The target is a glyoxalase/bleomycin resistance protein/dioxygenase superfamily protein from Bacteroidota.

Target sequence: MLQLNHLSLSVPDVAATKAVFEEFFGFTCKTIKGDNVIAVLRGEGNQCVVLTTQKQTEAYPKDFHFGFIVKTQSEVDDTYQKLAQAGFAGEAPRKIRDSYGFYFHIPGNILTEVSCPL

Starting binder, the first baseline: GNLENGEPDTPEEREDNRYEIETLQIRIASDKAKGYTDADPLVKTFKKLLAESQAEAVLAAIYQAKANQ

Computed backbone of the complex, before any changes:
Amino acid sequence: MLQLNHLSLSVPDVAATKAVFEEFFGFTCKTIKGDNVIAVLRGEGNQCVVLTTQKQTEAYPKDFHFGFIVKTQSEVDDTYQKLAQAGFAGEAPRKIRDSYGFYFHIPGNILTEVSCPL
Amino acid sequence: GNLENGEPDTPEEREDNRYEIETLQIRIASDKAKGYTDADPLVKTFKKLLAESQAEAVLAAIYQAKANQ
């Protein structure tokens, strides 16, 4: 079975985006190089996210997004509250088809989802 | 990394370095395709970091060869 194992994101603020992944999504970064130009993040299951600095005039399409799945509605709610406290909140969690979750934007205005199955 | 202090990189550190090299190569190529040149400060930074990461990979290969002897 093929597994998605890494993602490369170009972001305007590598340090700020790294902090979001570390604080809210359980990633670890051992190095950030070039005065905040590149960072390699490691998550659960040896998942890898590479961040590099983007030019200020570049952006992803508005509907580009990725998401995290957690086990329970309480975990979704807890994650939402932590992100809201840090100033990243979008609309509160709600039922979306067979899931319960919410969307928000990380630095760089990149759409991100946190959800659990119902 | 550890190689500067005479210690071999861990497997995880070597894998991270490979991700860095690949990503920097892609970013340099992409920026040049958009019309940025070597005069651009970010392209210069990416190239400097790429050279450093490639040098680390060479040192890691040397340590691995010595460990296999």

All structures and binding outcomes here are computed; none is measured.

## Design 1: D16N

D16N, on the binder's first helix, is predicted to be helpful: modelled binding is plainly stronger than the baseline's. Before the mutation, D16 packs against target V40 and forms a salt bridge with target R42. N16 keeps the V40 contact and reaches R42 through a hydrogen bond instead. A likely reason is that binder E15 already offers R42 a negative charge, so a neutral, polar neighbor is enough and leaves less acid crowded on this face of the helix. D16N is carried forward into the new baseline.

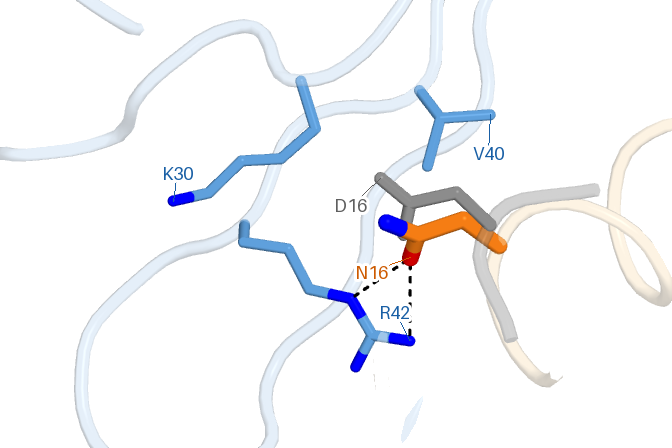
Close-up of D16N near target K30, V40 and R42, with the old side chain in gray, the new one in orange and the target's residues in blue. The close-ups each come from a single predicted structure, whose polar contacts are dashed; the text goes by what most predictions agree on, which may be fewer bonds.

## Design 2: E15Q, Y19H, E20Y and L49S

This design combines E15Q, Y19H and E20Y on the first helix with L49S on the second. Predicted affinity falls sharply, and the baseline stays. In the baseline, E15 pairs with target R42, Y19 lies against H6, C48 and V50, E20 forms a salt bridge with K33, and L49 packs on K33, G34 and V37. The model does not settle on a reliable placement for the mutated binder, so its new contacts cannot be read. Four mutations arrive together, and this result alone cannot say which of them does the damage.

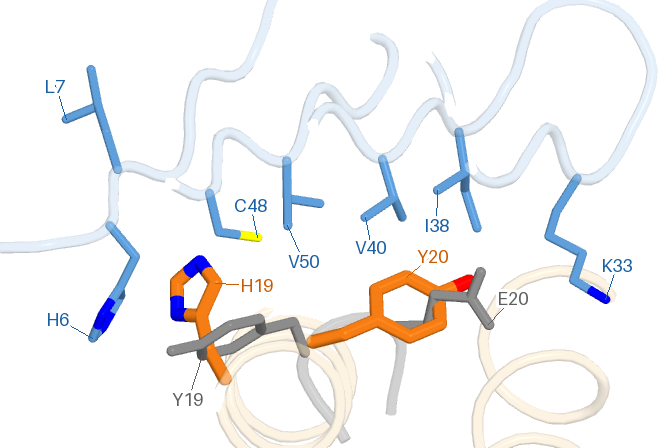
Close-up of E20Y and Y19H, drawn with target residues including H6, K33, I38, V40, C48 and V50.

## Design 3: Y19F

Y19F, in the middle of the first helix, is predicted to be harmless, with binding about level with the baseline, which stays. The baseline's Y19 hydrogen-bonds to target N5 and packs on H6, C48 and V50. F19 has no hydroxyl, so the N5 bond goes; it still rests on H6 and C48, though no longer on V50. The inference is that the aromatic ring matters more here than the hydroxyl.

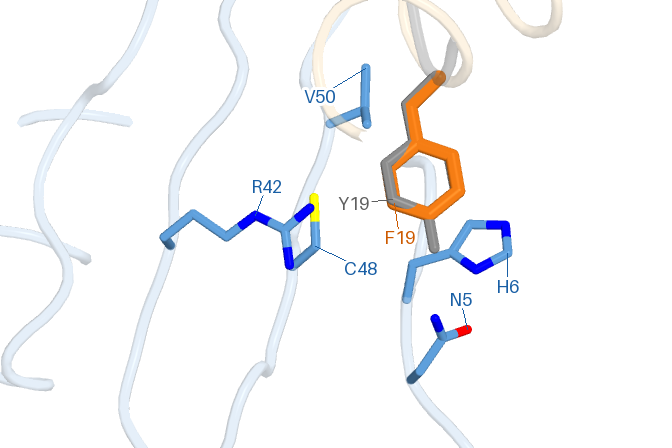
Close-up of Y19F with target N5, H6, R42, C48 and V50.

## Design 4: K34Q

K34Q sits near the end of the first helix, and predicted affinity barely moves. The baseline is kept. K34 forms a salt bridge with target E58, in a loop; Q34 has no charge but still hydrogen-bonds to the same residue. Keeping a polar partner for E58 probably makes up for much of the lost charge. Two contacts elsewhere, E12 against R42 and S53 with K33, also disappear from the model without a visible penalty.

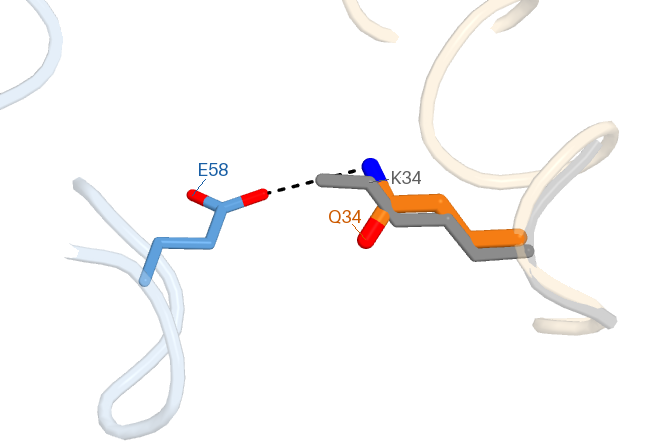
Close-up of K34Q beside target E58.

## Design 5: T45F

With T45F, on the second helix, predicted binding is weaker, and the baseline stays. T45 is a small side chain packed on target V37. F45 covers more, touching both G34 and V37, yet the design loses ground. Elsewhere, binder R27 drops its hydrogen bond to S10 and its packing on T52, and shifts toward Q54. The local contacts do not explain the loss; one possibility is that a bulky ring is simply too large for this spot.

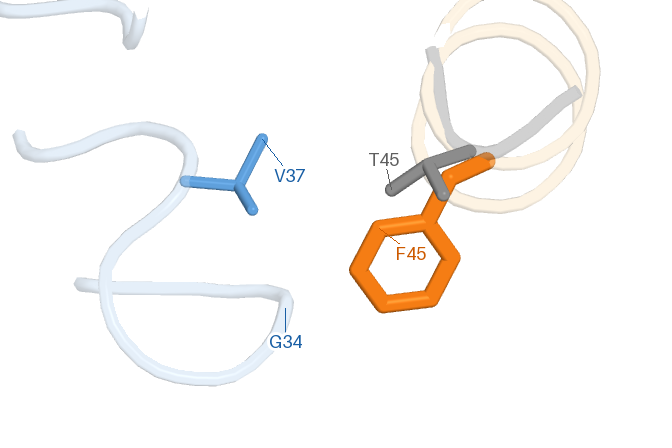
Close-up of T45F with target G34 and V37.

## Design 6: L42M

L42M, at the start of the second helix, leaves predicted binding essentially unchanged, so the baseline remains. L42 packs on target T53 and K55, whereas M42 is modelled against T53 only. Both side chains are hydrophobic and similar in size, which probably explains why the exchange is tolerated even with the K55 contact gone.

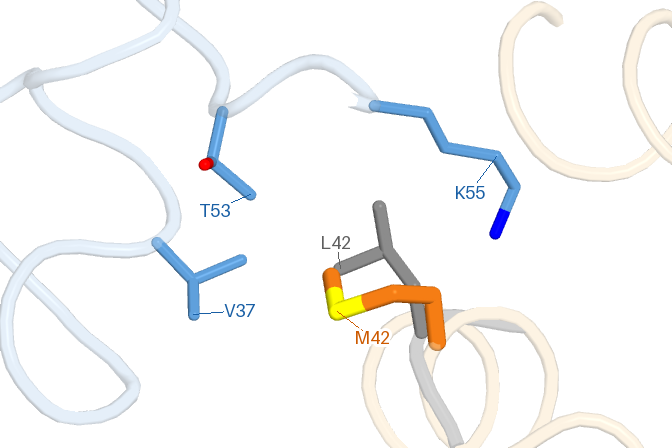
Close-up of L42M with target V37, T53 and K55.

## Design 7: E56W

E56W, further along the second helix, is predicted to be harmless. It brings no gain, and the baseline stays. E56 forms a salt bridge with target K33, while W56 finds no lasting contact with the target at all. K33 still has E20 of the binder as a charged partner, so the second acid may be largely redundant.

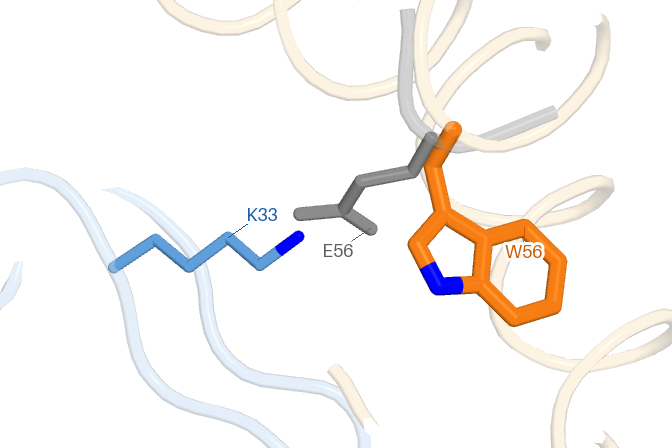
Close-up of E56W near target K33.

## Design 8: E20W

E20W, on the first helix, is predicted to be strongly harmful, and the baseline stays. E20 hydrogen-bonds to target T31, forms a salt bridge with K33, and packs on K33, I38 and V40. W20 keeps broad packing, over T31, K33, I38, A39 and V40, but gives up both polar links. Nearby, Y19 loses V50, and R27 loses its contacts with S10 and T52. Because this is a single mutation, the large drop belongs to it. Tryptophan's bulk, perhaps together with the lost charge, seems a poor match for this position.

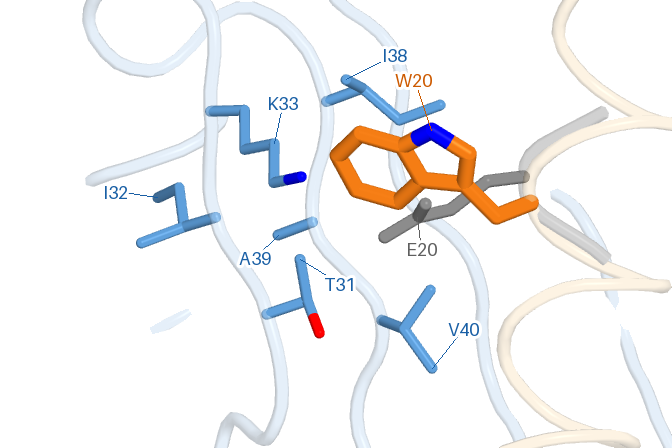
Close-up of E20W with target T31, I32, K33, I38, A39 and V40.

## Design 9: R27K

For R27K, on the first helix, predicted affinity holds steady and the baseline stays. R27 hydrogen-bonds to the side chains of target S10 and T52 and to the backbone of T53, and it packs on T52. K27 retains the S10 bond and the T52 packing but loses the rest. Lysine keeps the positive charge and the long reach, which may be most of what this position needs.

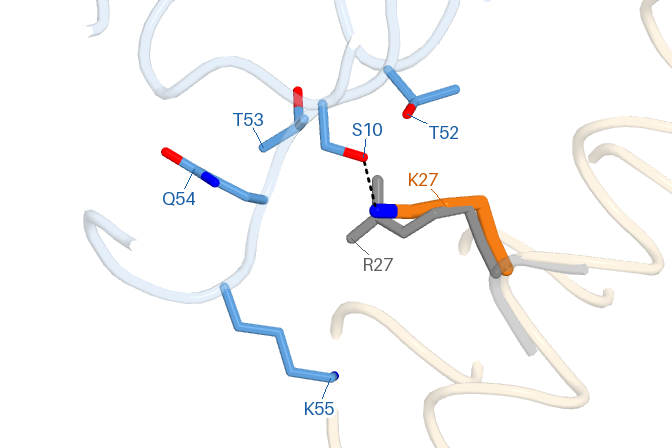
Close-up of R27K with target S10, T52, T53, Q54 and K55.

## Design 10: N16I, E20M, D31L and L42M

Three mutations on the first helix, N16I, E20M and D31L, join L42M on the second. Together they leave predicted binding about where it was, and the baseline stays. I16 gives up the hydrogen bond to target R42 but packs on K30, T31 and V40. M20 loses its polar links to T31 and K33 yet still covers T31, K33, I38 and V40. L31 trades a salt bridge with K55 for packing alone, and M42 stays on T53 and K55. Hydrophobic packing may offset the lost polar contacts, though gains and losses among the four could also be canceling out.

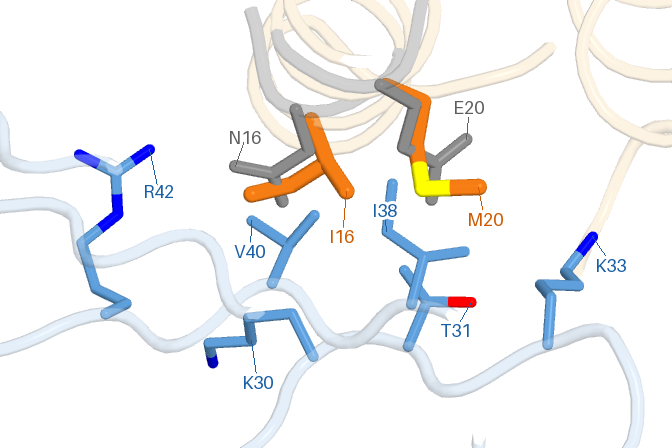
Close-up of E20M and N16I with target K30, T31, K33, I38, V40 and R42.

## Design 11: N16T, Y19F, E20K and E22G

All four mutations, N16T, Y19F, E20K and E22G, fall on the first helix. Predicted binding is weaker, and the baseline stays. T16 still packs on target V40 and hydrogen-bonds to R42, and F19 keeps H6 and C48. K20 holds I38 and V40 but loses T31 and K33. E22 has no steady contact before or after its change to glycine. A positive charge placed near K33 is a plausible liability, but glycine can also loosen a helix, and the design does not separate the two.

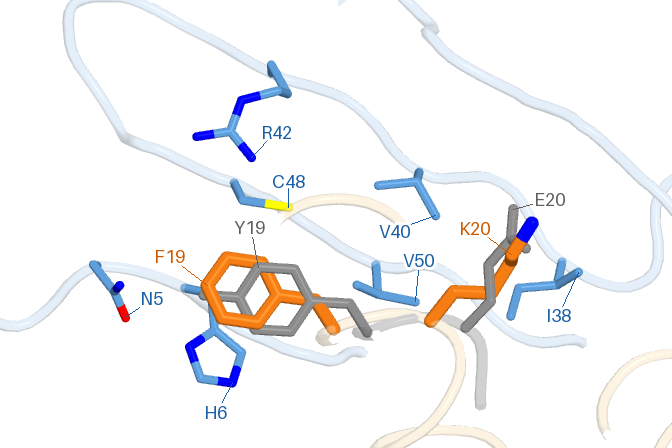
Close-up of Y19F and E20K, drawn with target residues including N5, H6, I38, V40, C48 and V50.

## Design 12: E15Y

E15Y, on the first helix, is predicted to be harmful, and the baseline stays. E15 both packs on target R42 and forms a salt bridge with it. Y15 keeps the packing and adds a hydrogen bond to N5, but carries no charge to pair with R42. The new contact does not make up the difference, which suggests that the negative charge is what counts here.

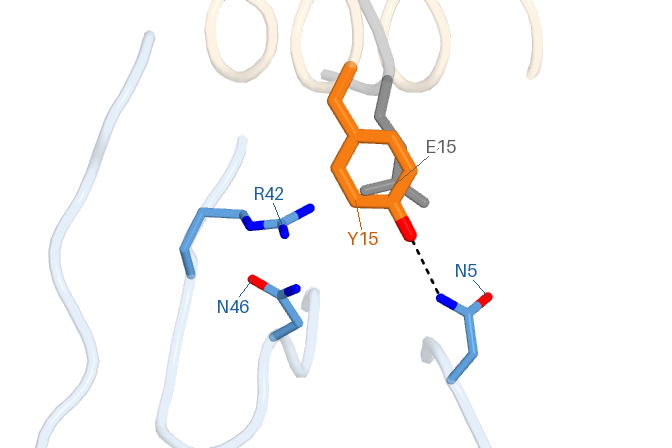
Close-up of E15Y with target N5, R42 and N46.

## Design 13: D31W

D31W, toward the end of the first helix, makes little difference to predicted binding, and the baseline stays. D31 packs on target K55 and forms a salt bridge with it. W31 still packs there and hydrogen-bonds to E58, while K34 loses its own salt bridge with E58. Contact with K55 survives without the charge, probably because the ring can lie against lysine's long carbon chain.

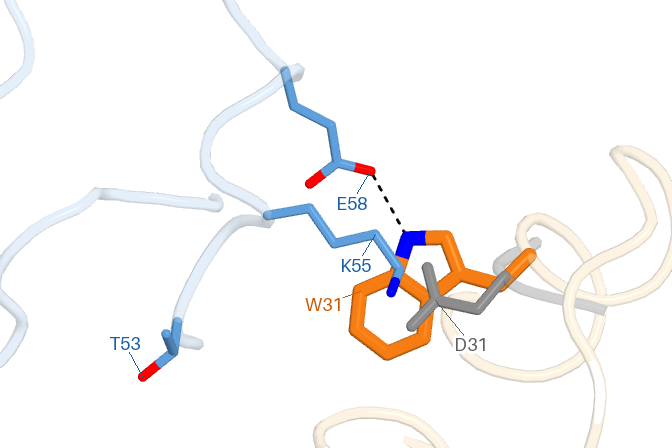
Close-up of D31W with target T53, K55 and E58.

## Design 14: R27L, D31L, D40E and L42V

R27L and D31L on the first helix come with D40E in the loop and L42V on the second helix. Predicted affinity falls far below the baseline, which stays. L27 packs on target T52 but has lost every hydrogen bond that R27 made to S10, T52 and T53. L31, E40 and V42 show no steady contact, so the binder's hold on K55 at these three positions disappears. That shared loss may be important, but no single mutation can be blamed.

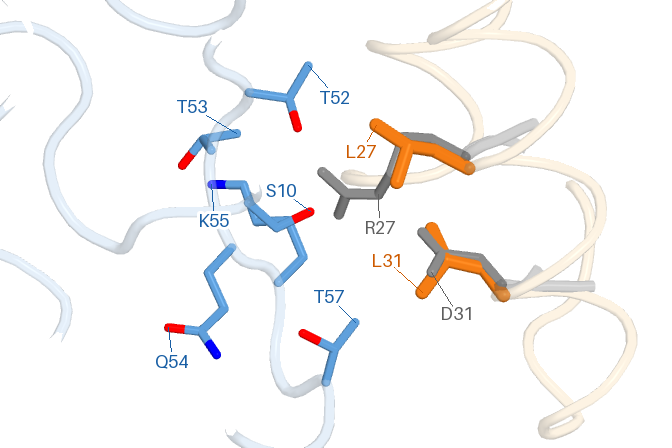
Close-up of R27L and D31L, drawn with target residues including S10, T52, T53 and K55.

## Design 15: E56N

E56N, on the second helix, is predicted to be harmless, and the baseline is unchanged. The salt bridge between E56 and target K33 is reduced to a marginal contact from N56. As with tryptophan at this position, losing the acid costs nothing noticeable, which fits the idea that E20 already satisfies K33.

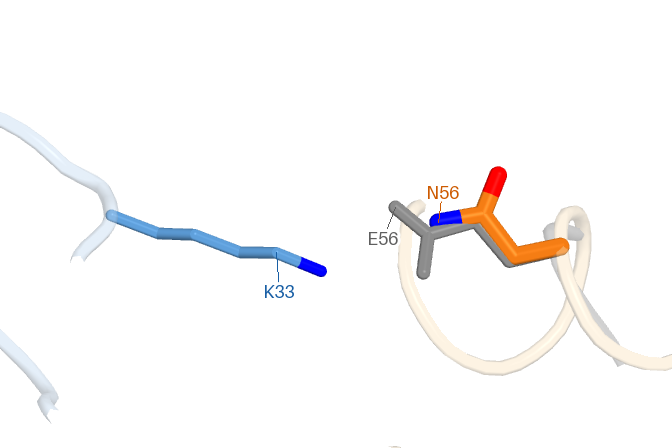
Close-up of E56N near target K33.

## Design 16: D31L, L42M, K44R and L49V

This design places D31L on the first helix and L42M, K44R and L49V on the second. Predicted binding is plainly stronger, and all four mutations are carried forward into the new baseline. L31 keeps its packing on target K55 without the salt bridge. M42 packs on Q54 and K55, and V49 still covers K33 and V37 while leaving G34. Position 44 has no steady contact with either lysine or arginine. The contacts do not account for the gain, and the credit cannot be divided among the four.

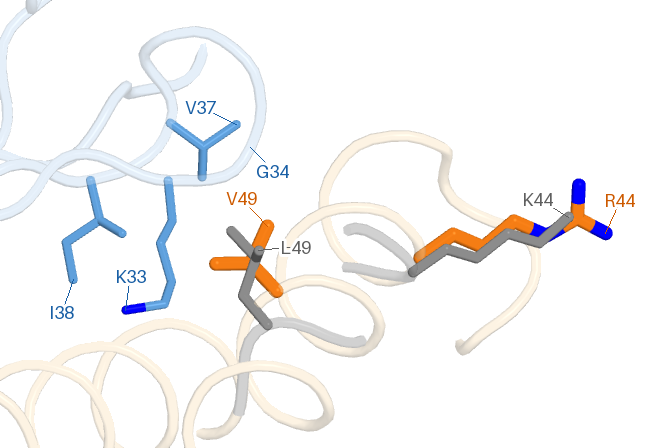
Close-up of L49V and K44R with target K33, G34, V37 and I38.

## Design 17: E52Q

E52Q, on the second helix, leaves predicted affinity about level with the new baseline, which stays. E52 makes only marginal contact with target K33 and G34; Q52 packs on K33 a little more firmly. The position seems peripheral, so a modest change in polarity matters little.

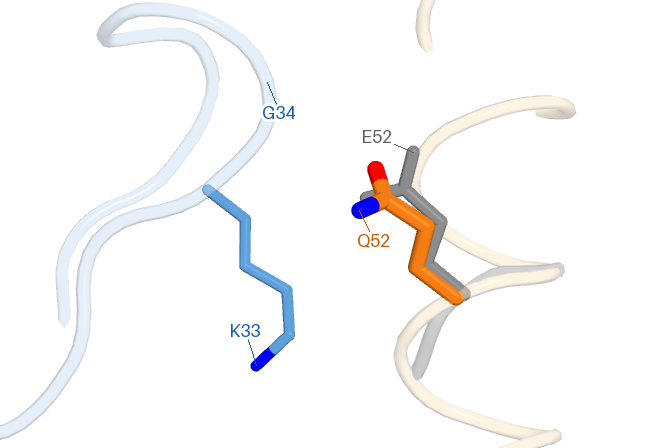
Close-up of E52Q with target K33 and G34.

## Design 18: E12M, Y36N, D40L and M42L

E12M on the first helix, Y36N and D40L in the loop, and M42L on the second helix are made together. The combination is predicted to be severely harmful, and the baseline stays. In that baseline, E12 forms a salt bridge with target K30 and packs on R42, Y36 packs on K55, D40 forms a salt bridge with K55, and M42 touches Q54 and K55. The mutated binder has no dependable modelled placement, so there are no new contacts to compare. Losing two acids that face lysines may contribute, but the design does not isolate either.

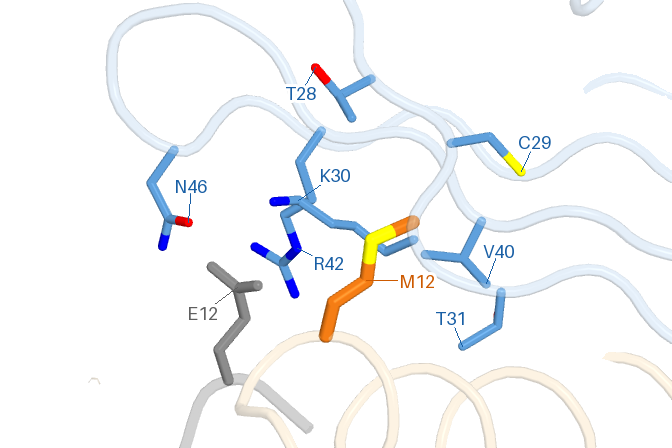
Close-up of E12M, with the variant laid onto the earlier design's pose, near target residues including K30, V40 and R42.

## The best design

The best design overall is Design 16, which carries D16N, D31L, L42M, K44R and L49V. Its predicted binding is far stronger than that of the starting binder.

Final binder sequence: GNLENGEPDTPEERENNRYEIETLQIRIASLKAKGYTDADPMVRTFKKVLAESQAEAVLAAIYQAKANQ

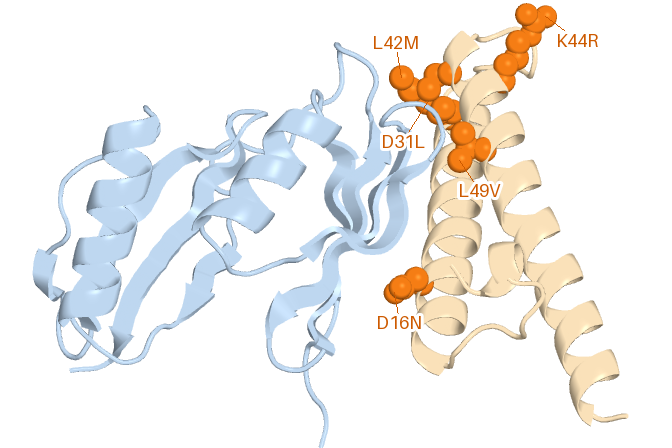
The whole final complex, with the target in pale blue, the binder in pale orange and the side chains that differ from the start shown as orange spheres.

## What this target wants from a binder

The predictions favor a first helix that meets the target's basic strand residues with well-placed acids. E15, opposite R42, has the clearest support, since tyrosine there weakens modelled binding. At position 16, asparagine is favored over aspartate. At position 20, glutamate is the safest choice: tryptophan is strongly disfavored, methionine is tolerated in one combination, and lysine appears only in a weaker combined design.

An aromatic ring suits position 19, over H6 and C48, and its hydroxyl is optional. Position 27 accepts arginine or lysine; leucine appears only in a combination that fares badly, so the need for a positive charge there is likely rather than shown.

Around K55, position 31 tolerates leucine or tryptophan in place of aspartate, and position 42 accepts leucine or methionine. On the second helix, position 45 favors small threonine over phenylalanine against V37. Valine at 49 belongs to the best design, but its own share of the gain is unknown. Positions 34, 52 and 56 tolerate the loss of their charge.

The main things to avoid are bulky aromatics at 20 and 45, and removing the acid at 15. Changing several contact residues at once is also risky: some such combinations lose a reliable modelled placement altogether, and they do not reveal which change is responsible.